An aspartate in a loop of the target places a negative charge among the many leucines, valines and isoleucines of the binding site. The target is a RES family NAD+ phosphorylase from Synechococcales, possibly one domain of it, and the binder is a 68-residue minibinder with three helices. All structures and binding outcomes here are computed predictions, not laboratory measurements.

Target sequence: MRAWRLSKARYAGDLTGQGAAREGQRWNQPGQRAVYLGLTPEITVLEVLVHLNGVLTAPLVLSAYEVPDRSDLITKADPAALPEGWDAIPHGQASAAFGGDWLREGQQLGLVLPSVVVPQARNLLLNPLHPAMEQVALVHQEPFQLDTRLA

Starting binder: SERFFRGIRKRTAVLALMLGETEDSLQRIKAFRAEHLARLEATPPEDRQEAFYAFLRALRDFSRELGQ

Folding the sequences together gives this model.
């Protein structure tokens, strides 16, 4: 399957998940490594804008990754089965504990989760400690400029 | 600060790209943007972070309704 990330060029090859571990994010606790990708290019732009308000002046790249798409590696979370408050803004412990338990169990490579801001869109949470992470490959990059006509 | 106004404009622009497929949906997105820019303008600077979270919650509910 294809997944995308919008980042500075120097981070496009970084699949360690250390950035997410510093303070935790929606689906991981502080100290847990996690990689956040979008299942469409457009949702990755929106997610960066929510998270990185001050970075929009830096040159960005849109990176595409090939991710192994087997049922033993990738789970799709049922939105109706997610814990109450998973979609809180700002994010809270409901989603962080849910994703944190999934990361700690370490049984799968990826978890498909709804985007909070655009619930029809999907993000992909990767466990960078899973052995199948070696099969995740950066396959395309292009320079990205936020179209000022859309601003 | 200026970044919250920019944040509203950019997020609603991305929403228009994703969900603004008809003239009606595009006009609704533009009205939504104008409303939230005006609310932020009326908000004291020290309260704008919280107003921006309120905008994000409203954006979530609005995008859900548009996608039906």
């Amino acid at each position: 399957m294809r997944a995308w990330r919008l980042s500075k060029a120097r981070y496009a090859g970084d699949l360690t998940g250390q950035g997410a571990a510093r303070e935790g994010q929606r689906w991981n606790q502080p100290g847990q490594r996690a990689v956040y990708l979008g299942l469409t290019p457009e949702i990755t732009v929106l997610e960066v804008l929510v998270h990185l308000n001050g970075v929009l002046t830096a040159p960005l790249v849109l990176s595409a990754y090939e991710v192994p798409d087997r049922s033993d590696l990738i789970t799709k979370a049922d939105p109706a089965a997610l814990p109450e408050g998973w979609d809180a803004i700002p994010h809270g412990q409901a989603s962080a504990a849910f994703g944190g338990d999934w990361l700690r169990e370490g049984q799968q490579l990826g978890l498909v989760l709804p985007s909070v801001v655009v619930p029809q869109a999907r993000n992909l949470l990767l466990n960078p400690l899973h052995p199948a992470m070696e099969q995740v490959a950066l396959v395309h990059q292009e320079p990205f400029q936020l179209d000022t006509r859309l601003a | 600060s200026e970044r919250f106004f920019r944040g509203i404009r950019k997020r609603t622009a991305v929403l228009a790209l994703m969900l603004g497929e008809t003239e009606d949906s595009l006009q609704r997105i533009k009205a939504f943007r104008a409303e939230h820019l005006a609310r932020l303008e009326a908000t004291p600077p020290e309260d704008r972070q919280e107003a921006f979270y309120a905008f994000l919650r409203a954006l979530r509910d609005f995008s859900r309704e548009l996608g039906q």

That aspartate is D87. At the start, the binder's third helix lies against it, the nearby I89 and P90, and the target loop from V116 to Q120. The first helix rests on the helical stretch from E42 to V50. Every substitution is in the binder, and each mutant is compared with the reference, the best design so far.

## Mutant 1

Problem: What does R11S, in the first helix, do to the starting design?

Solution: Predicted affinity is much higher. R11 lies against the target's L46, L49 and V50 and hydrogen bonds to the L49 backbone, whereas serine only grazes the two leucines. Meanwhile, the binder's F4 and F52 gain contact with target N53. A charged group on this greasy patch probably costs more than its hydrogen bond repays. This mutant becomes the reference.

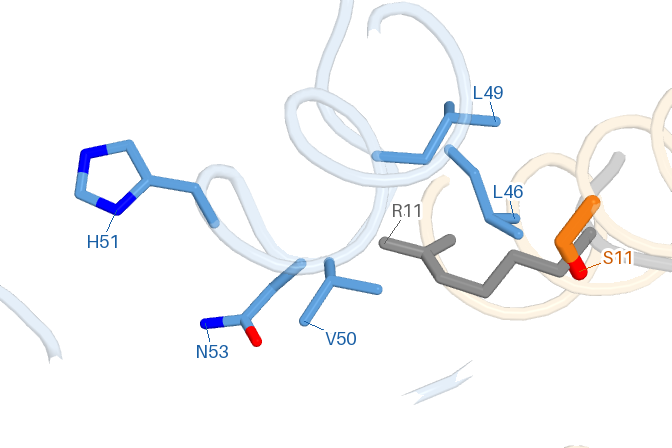
R11S near target L46, L49 and V50, with the old side chain gray, the new one orange and target residues blue. Throughout, dashed lines are the polar contacts of just the one model drawn; the discussion ignores those that don't recur across predictions.

## Mutant 2

Problem: How does S11T fare together with Y53E, in the third helix?

Solution: Predicted affinity is about the same, so the reference stays. Threonine makes fuller contact with target L46, and glutamate still rests where the tyrosine does, on target I89 and P90. The binder's Q49 loses its hydrogen bond to target N53. The substitutions could both be neutral, or they could cancel.

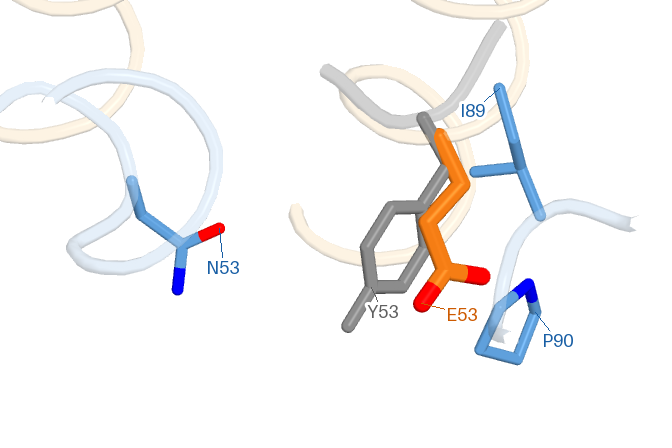
Y53E beside target N53, I89 and P90.

## Mutant 3

Problem: What happens with K10R in the first helix and F52I in the third?

Solution: The pair lowers predicted affinity and is dropped. K10 lies along the target's L49, L56 and L146; arginine keeps L146 and hydrogen bonds to the L56 backbone, but leaves L49. Isoleucine retains the phenylalanine's contact with target N53, although the binder's Y53 slips off target I89. Both substitutions preserve chemical class, so shape may matter, but neither can be blamed alone.

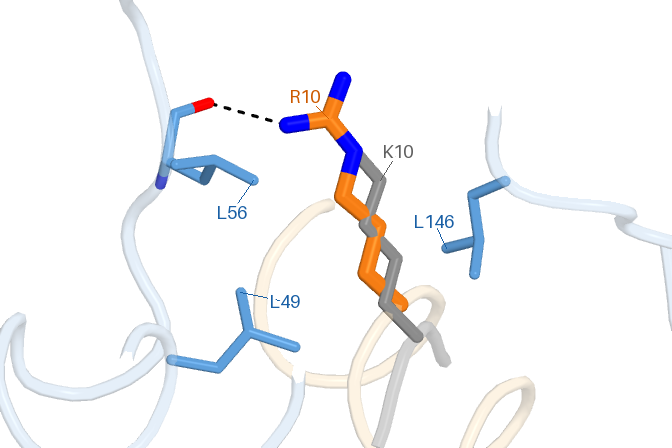
K10R with target L49, L56 and L146.

## Mutant 4

Problem: What follows from V14K in the first helix plus R60L in the third?

Solution: Predicted affinity is far lower, and neither is kept. The mutant has no reliable placement on the target, so its contacts are unknown. In the reference, V14 touches target E42 and V45, while R60 forms a salt bridge and a backbone hydrogen bond with D87. Leucine can make neither bond, and lysine may be too long for the valine's space. Either could explain the loss.

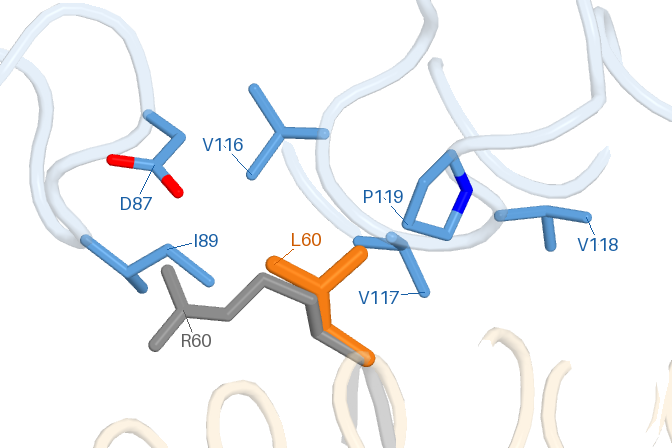
R60L laid onto the earlier design's pose, near target D87, I89 and V116 to P119.

## Mutant 5

Problem: What is the effect of K10P, within the first helix?

Solution: The mutant is rejected, with much lower predicted affinity. Proline has no lasting contact with the target, giving up the lysine's hold on L49, L56 and L146. The binder shifts, and its R3 and F4 leave target V55 and N53. Proline lacks a backbone NH, so it probably disturbs the helix as well as removing a long contact surface.

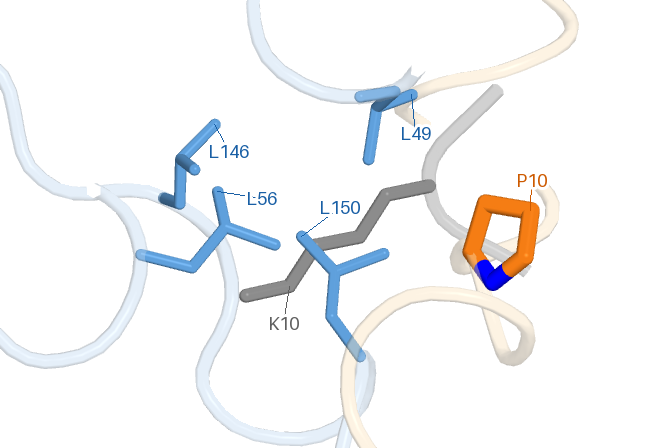
K10P near target L49, L56, L146 and L150.

## Mutant 6

Problem: What does S11T do on its own?

Solution: Predicted affinity is higher, making this the new reference. Threonine settles against the target's L46 and L49, which serine only brushes. Its extra methyl group plausibly adds nonpolar contact without restoring a charge. In hindsight, Y53E probably offsets this gain in mutant 2, since a carboxylate is a poorer partner than an aromatic ring for I89 and P90.

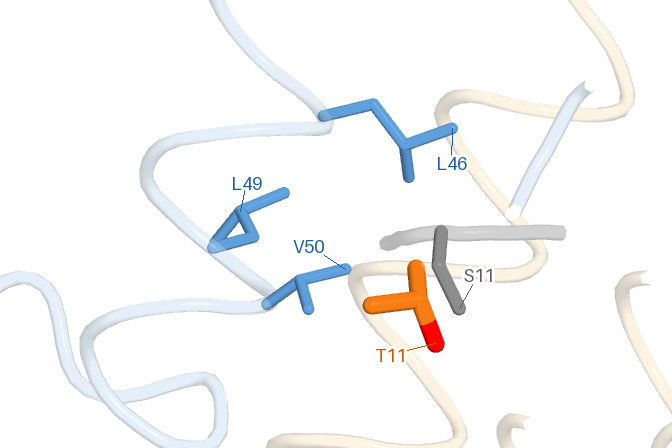
S11T facing target L46, L49 and V50.

## Mutant 7

Problem: How does the design respond to S63F, late in the third helix?

Solution: Predicted affinity ends up far lower, and serine stays. S63 hydrogen bonds to the backbone of target V117. Phenylalanine cannot, although it keeps the contact with V118 and the main-chain bond to Q120. Farther away, the binder's K10 and V14 lose target L49 and L46, suggesting that the ring also pushes the binder out of its seat.

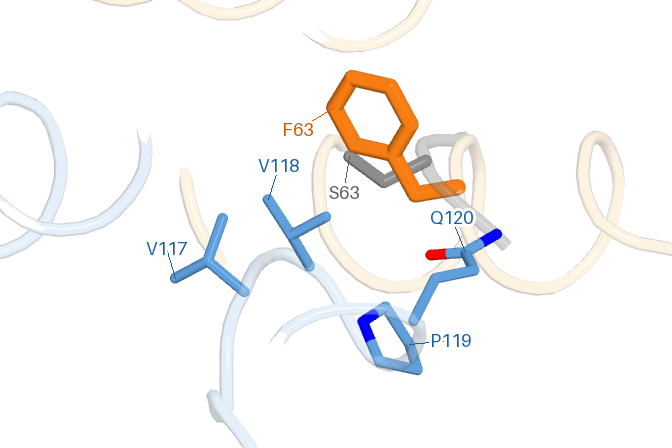
S63F against the target loop from V117 to Q120.

## Mutant 8

Problem: What comes of combining R33K, in the second helix, with R60F?

Solution: Predicted affinity is much lower, so both are discarded. Lysine fails to hold the contact R33 makes with target L150. Phenylalanine still covers target V116 and P119, but the salt bridge and hydrogen bond to D87 disappear. As in mutant 4, a nonpolar residue at 60 accompanies a large loss, though again a second substitution clouds the cause.

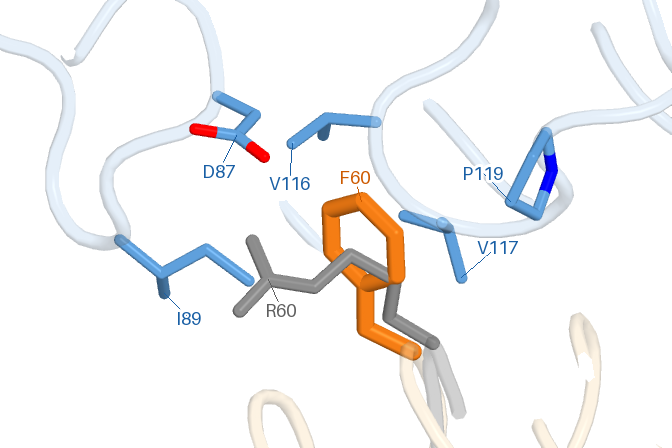
R60F near target D87, V116 and P119.

## Mutant 9

Problem: How do T11M and L26F, in the first and second helices, perform together?

Solution: They give higher predicted affinity, and both enter the reference. Methionine stays on target L46 and L49, offering a long, flexible, uncharged side chain. Phenylalanine keeps the leucine's contact with target L150 and extends to R149. The binder's A13 also gains a main-chain hydrogen bond to target T148. Better coverage is a likely reason, but the credit cannot be divided.

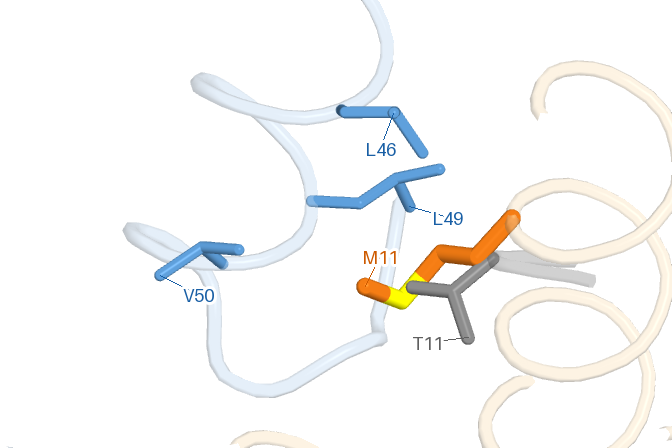
T11M beside target L46, L49 and V50.

## Mutant 10

Problem: Where does A13F, in the first helix, lead when paired with Y53K?

Solution: It leads to far lower predicted affinity, and the reference stands. The new ring touches target L146, D147 and L150, but the main-chain bond to T148 is gone, and the binder's E23 and F26 lose target R149. Lysine scarcely reaches I89, where tyrosine covers both I89 and P90. Crowding at 13, poor coverage at 53, or both may be responsible.

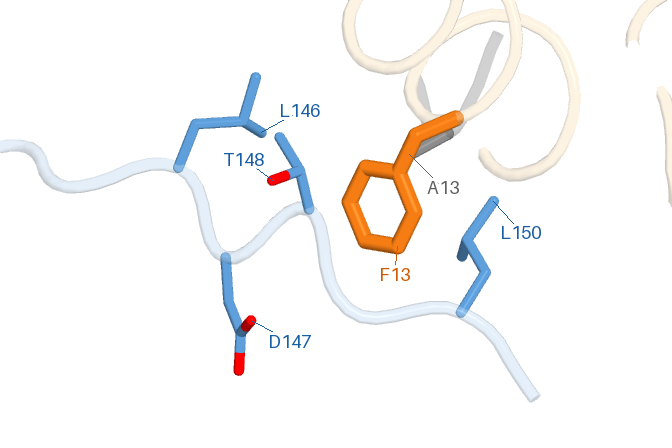
A13F among target L146, D147, T148 and L150.

## Mutant 11

Problem: Does L66R, near the binder's C-terminus, make a difference?

Solution: Predicted affinity is lower, so leucine remains. L66 only skims target Q120, and arginine finds no stable partner on the target. Elsewhere, the A13 bond to target T148 and the salt bridge from the binder's R64 to D87 are lost. The local contacts do not explain this result.

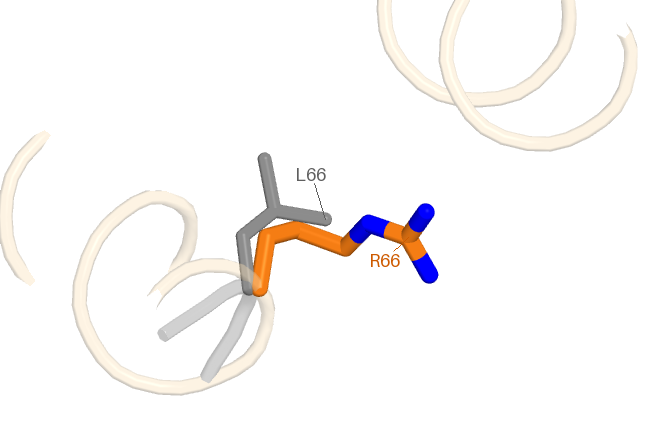
L66R, with no target residue close enough to be drawn.

## Mutant 12

Problem: What about E23D, in the second helix?

Solution: Predicted affinity is essentially unchanged, and the reference keeps glutamate. E23 forms a salt bridge with target R149, which the shorter aspartate hardly reaches. That bridge seems to contribute little, as is common when ion pairs compete with water.

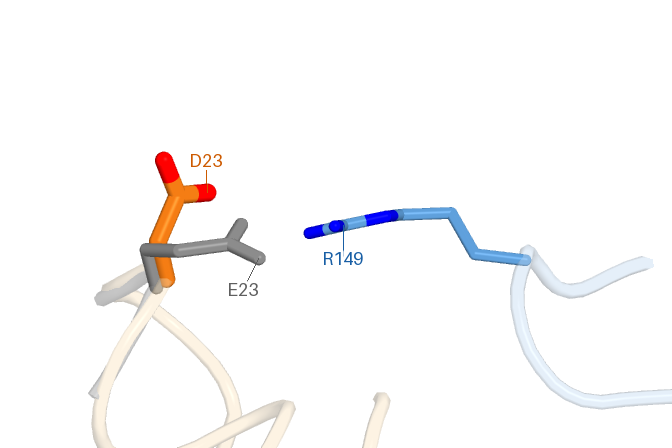
E23D opposite target R149.

## Mutant 13

Problem: What results from M18A, in the first helix?

Solution: Lower predicted affinity rules it out. Methionine rests on the target's E42 and I43, while alanine just grazes E42. The binder's K10 also loses target L56, and R64 loses its bridge to D87. The long side chain probably fills space that a methyl group leaves empty.

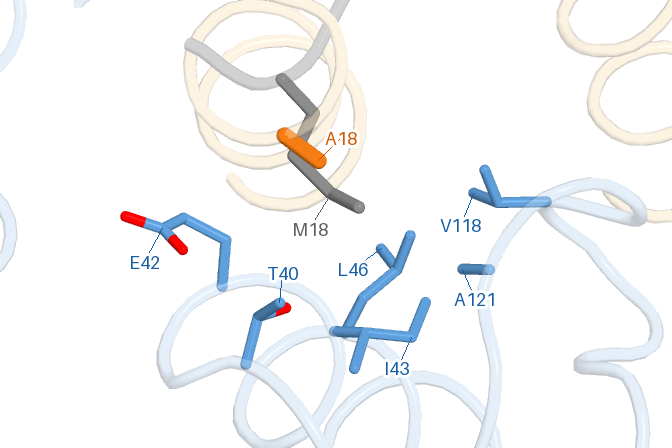
M18A near target E42, I43 and V118.

## Mutant 14

Problem: How does M18V do alongside L56F, in the binder's third helix?

Solution: Predicted affinity is far lower, and the pair is set aside. Valine touches target E42 and V118 but gives up I43. Phenylalanine sits on target V50 and I89, as the leucine does. The binder's V14 leaves E42, and A13 loses its bond to T148. The fit seems disturbed, though this mutant cannot show which substitution does it.

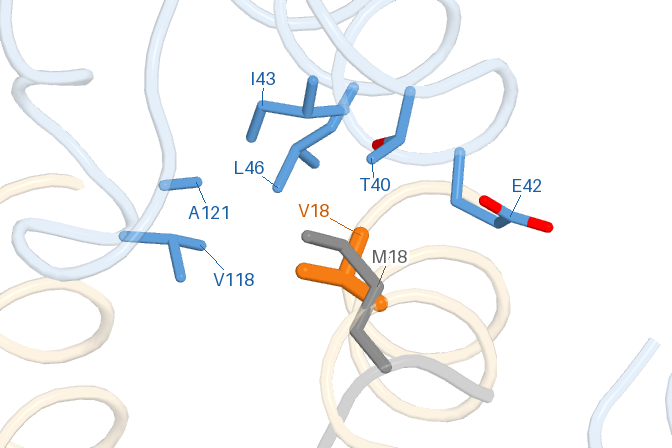
M18V, from the double mutant, near target E42, I43 and V118.

## Mutant 15

Problem: What does M18V do alone?

Solution: Predicted affinity is lower, though by less than with the pair, and methionine stays. Valine touches target E42, I43 and V118, so lost partners at this position are not the explanation. However, the binder's A13 and R33 lose hydrogen bonds to target T148 and A151. A short, branched residue may seat this helix less well than methionine.

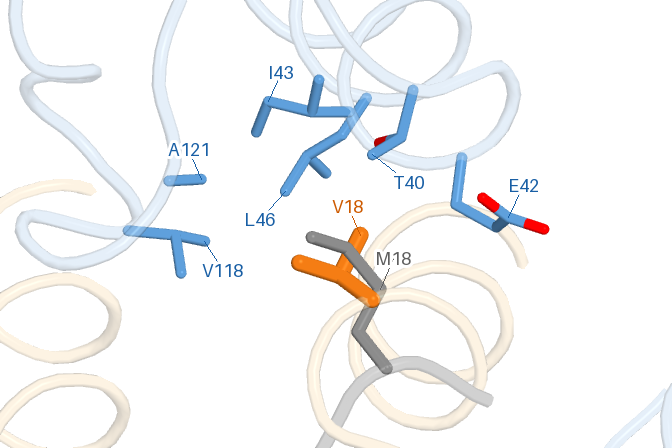
M18V, as a single substitution, near target E42, I43 and V118.

## Mutant 16

Problem: And what does L56F do alone?

Solution: Here too predicted affinity is lower, and the reference is retained. The ring keeps the leucine's partners, target V50 and I89, but K10 loses the target's own L56 and R64 its bridge to D87. Phenylalanine may be too bulky for this gap. Both substitutions of mutant 14 thus carry a cost, consistent with its larger loss.

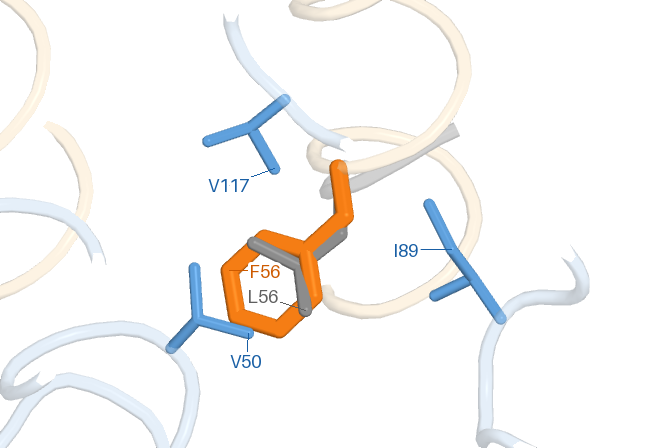
L56F beside target V50, I89 and V117.

## Mutant 17

Problem: What is the outcome of S63E?

Solution: Predicted affinity is much lower, and the substitution is not adopted. Glutamate lies against target V118 and P119, and the hydrogen bonds to V117 and Q120 both vanish. A carboxylate cannot donate a hydrogen bond as the serine hydroxyl can. Together with S63F, this suggests a tight spot suited to a small polar residue.

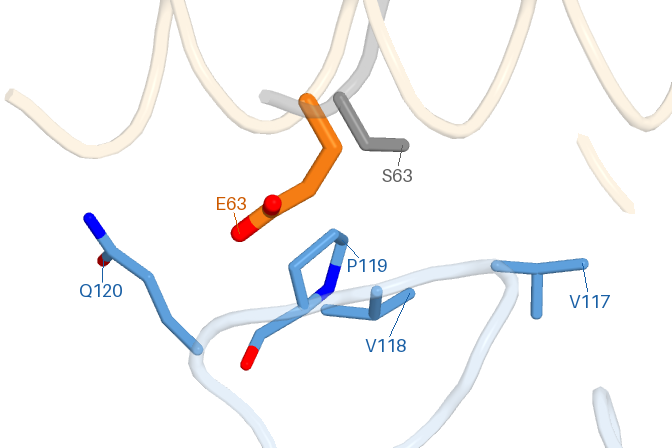
S63E next to target V117, V118, P119 and Q120.

## The resulting binder

The best design is mutant 9, which differs from the start by R11M and L26F. Its predicted affinity is far higher than the starting design's, and its interface is modelled with confidence.

Final binder: SERFFRGIRKMTAVLALMLGETEDSFQRIKAFRAEHLARLEATPPEDRQEAFYAFLRALRDFSRELGQ

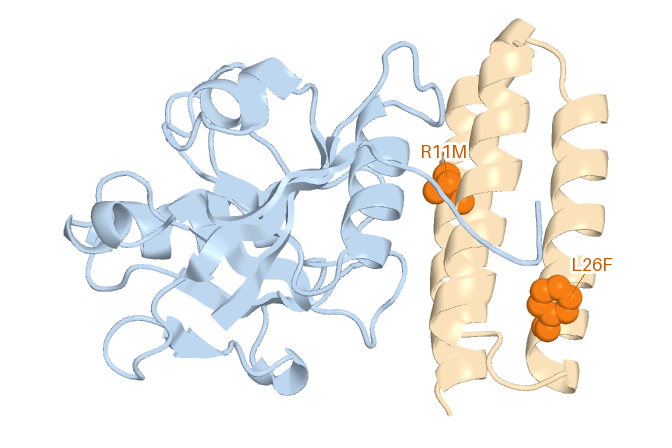
The whole final complex, with the target pale blue, the binder pale orange and side chains that differ from the start as orange spheres.

## What this target wants

On the first helix, the predictions favor an uncharged residue at 11 against target L46 and L49: threonine does better than serine, and serine much better than arginine. The best design has methionine there, introduced together with F26, which covers target R149 and L150. Methionine is preferred at 18, over alanine or valine. K10 and the small A13 and V14 are worth retaining, though the evidence for the latter two comes from paired substitutions.

On the third helix, the predictions favor serine at 63 to bond with the target's V117 backbone, and leucine at 56 against V50 and I89. They also support, less directly, tyrosine at 53 over I89 and P90, and arginine at 60 facing D87. The salt bridge from the binder's E23 appears dispensable.

The choices to avoid, by these predictions, are proline at 10, arginine at 11 or 66, a ring at 56, a large or acidic residue at 63, and probably a charge at 53 or a nonpolar residue at 60.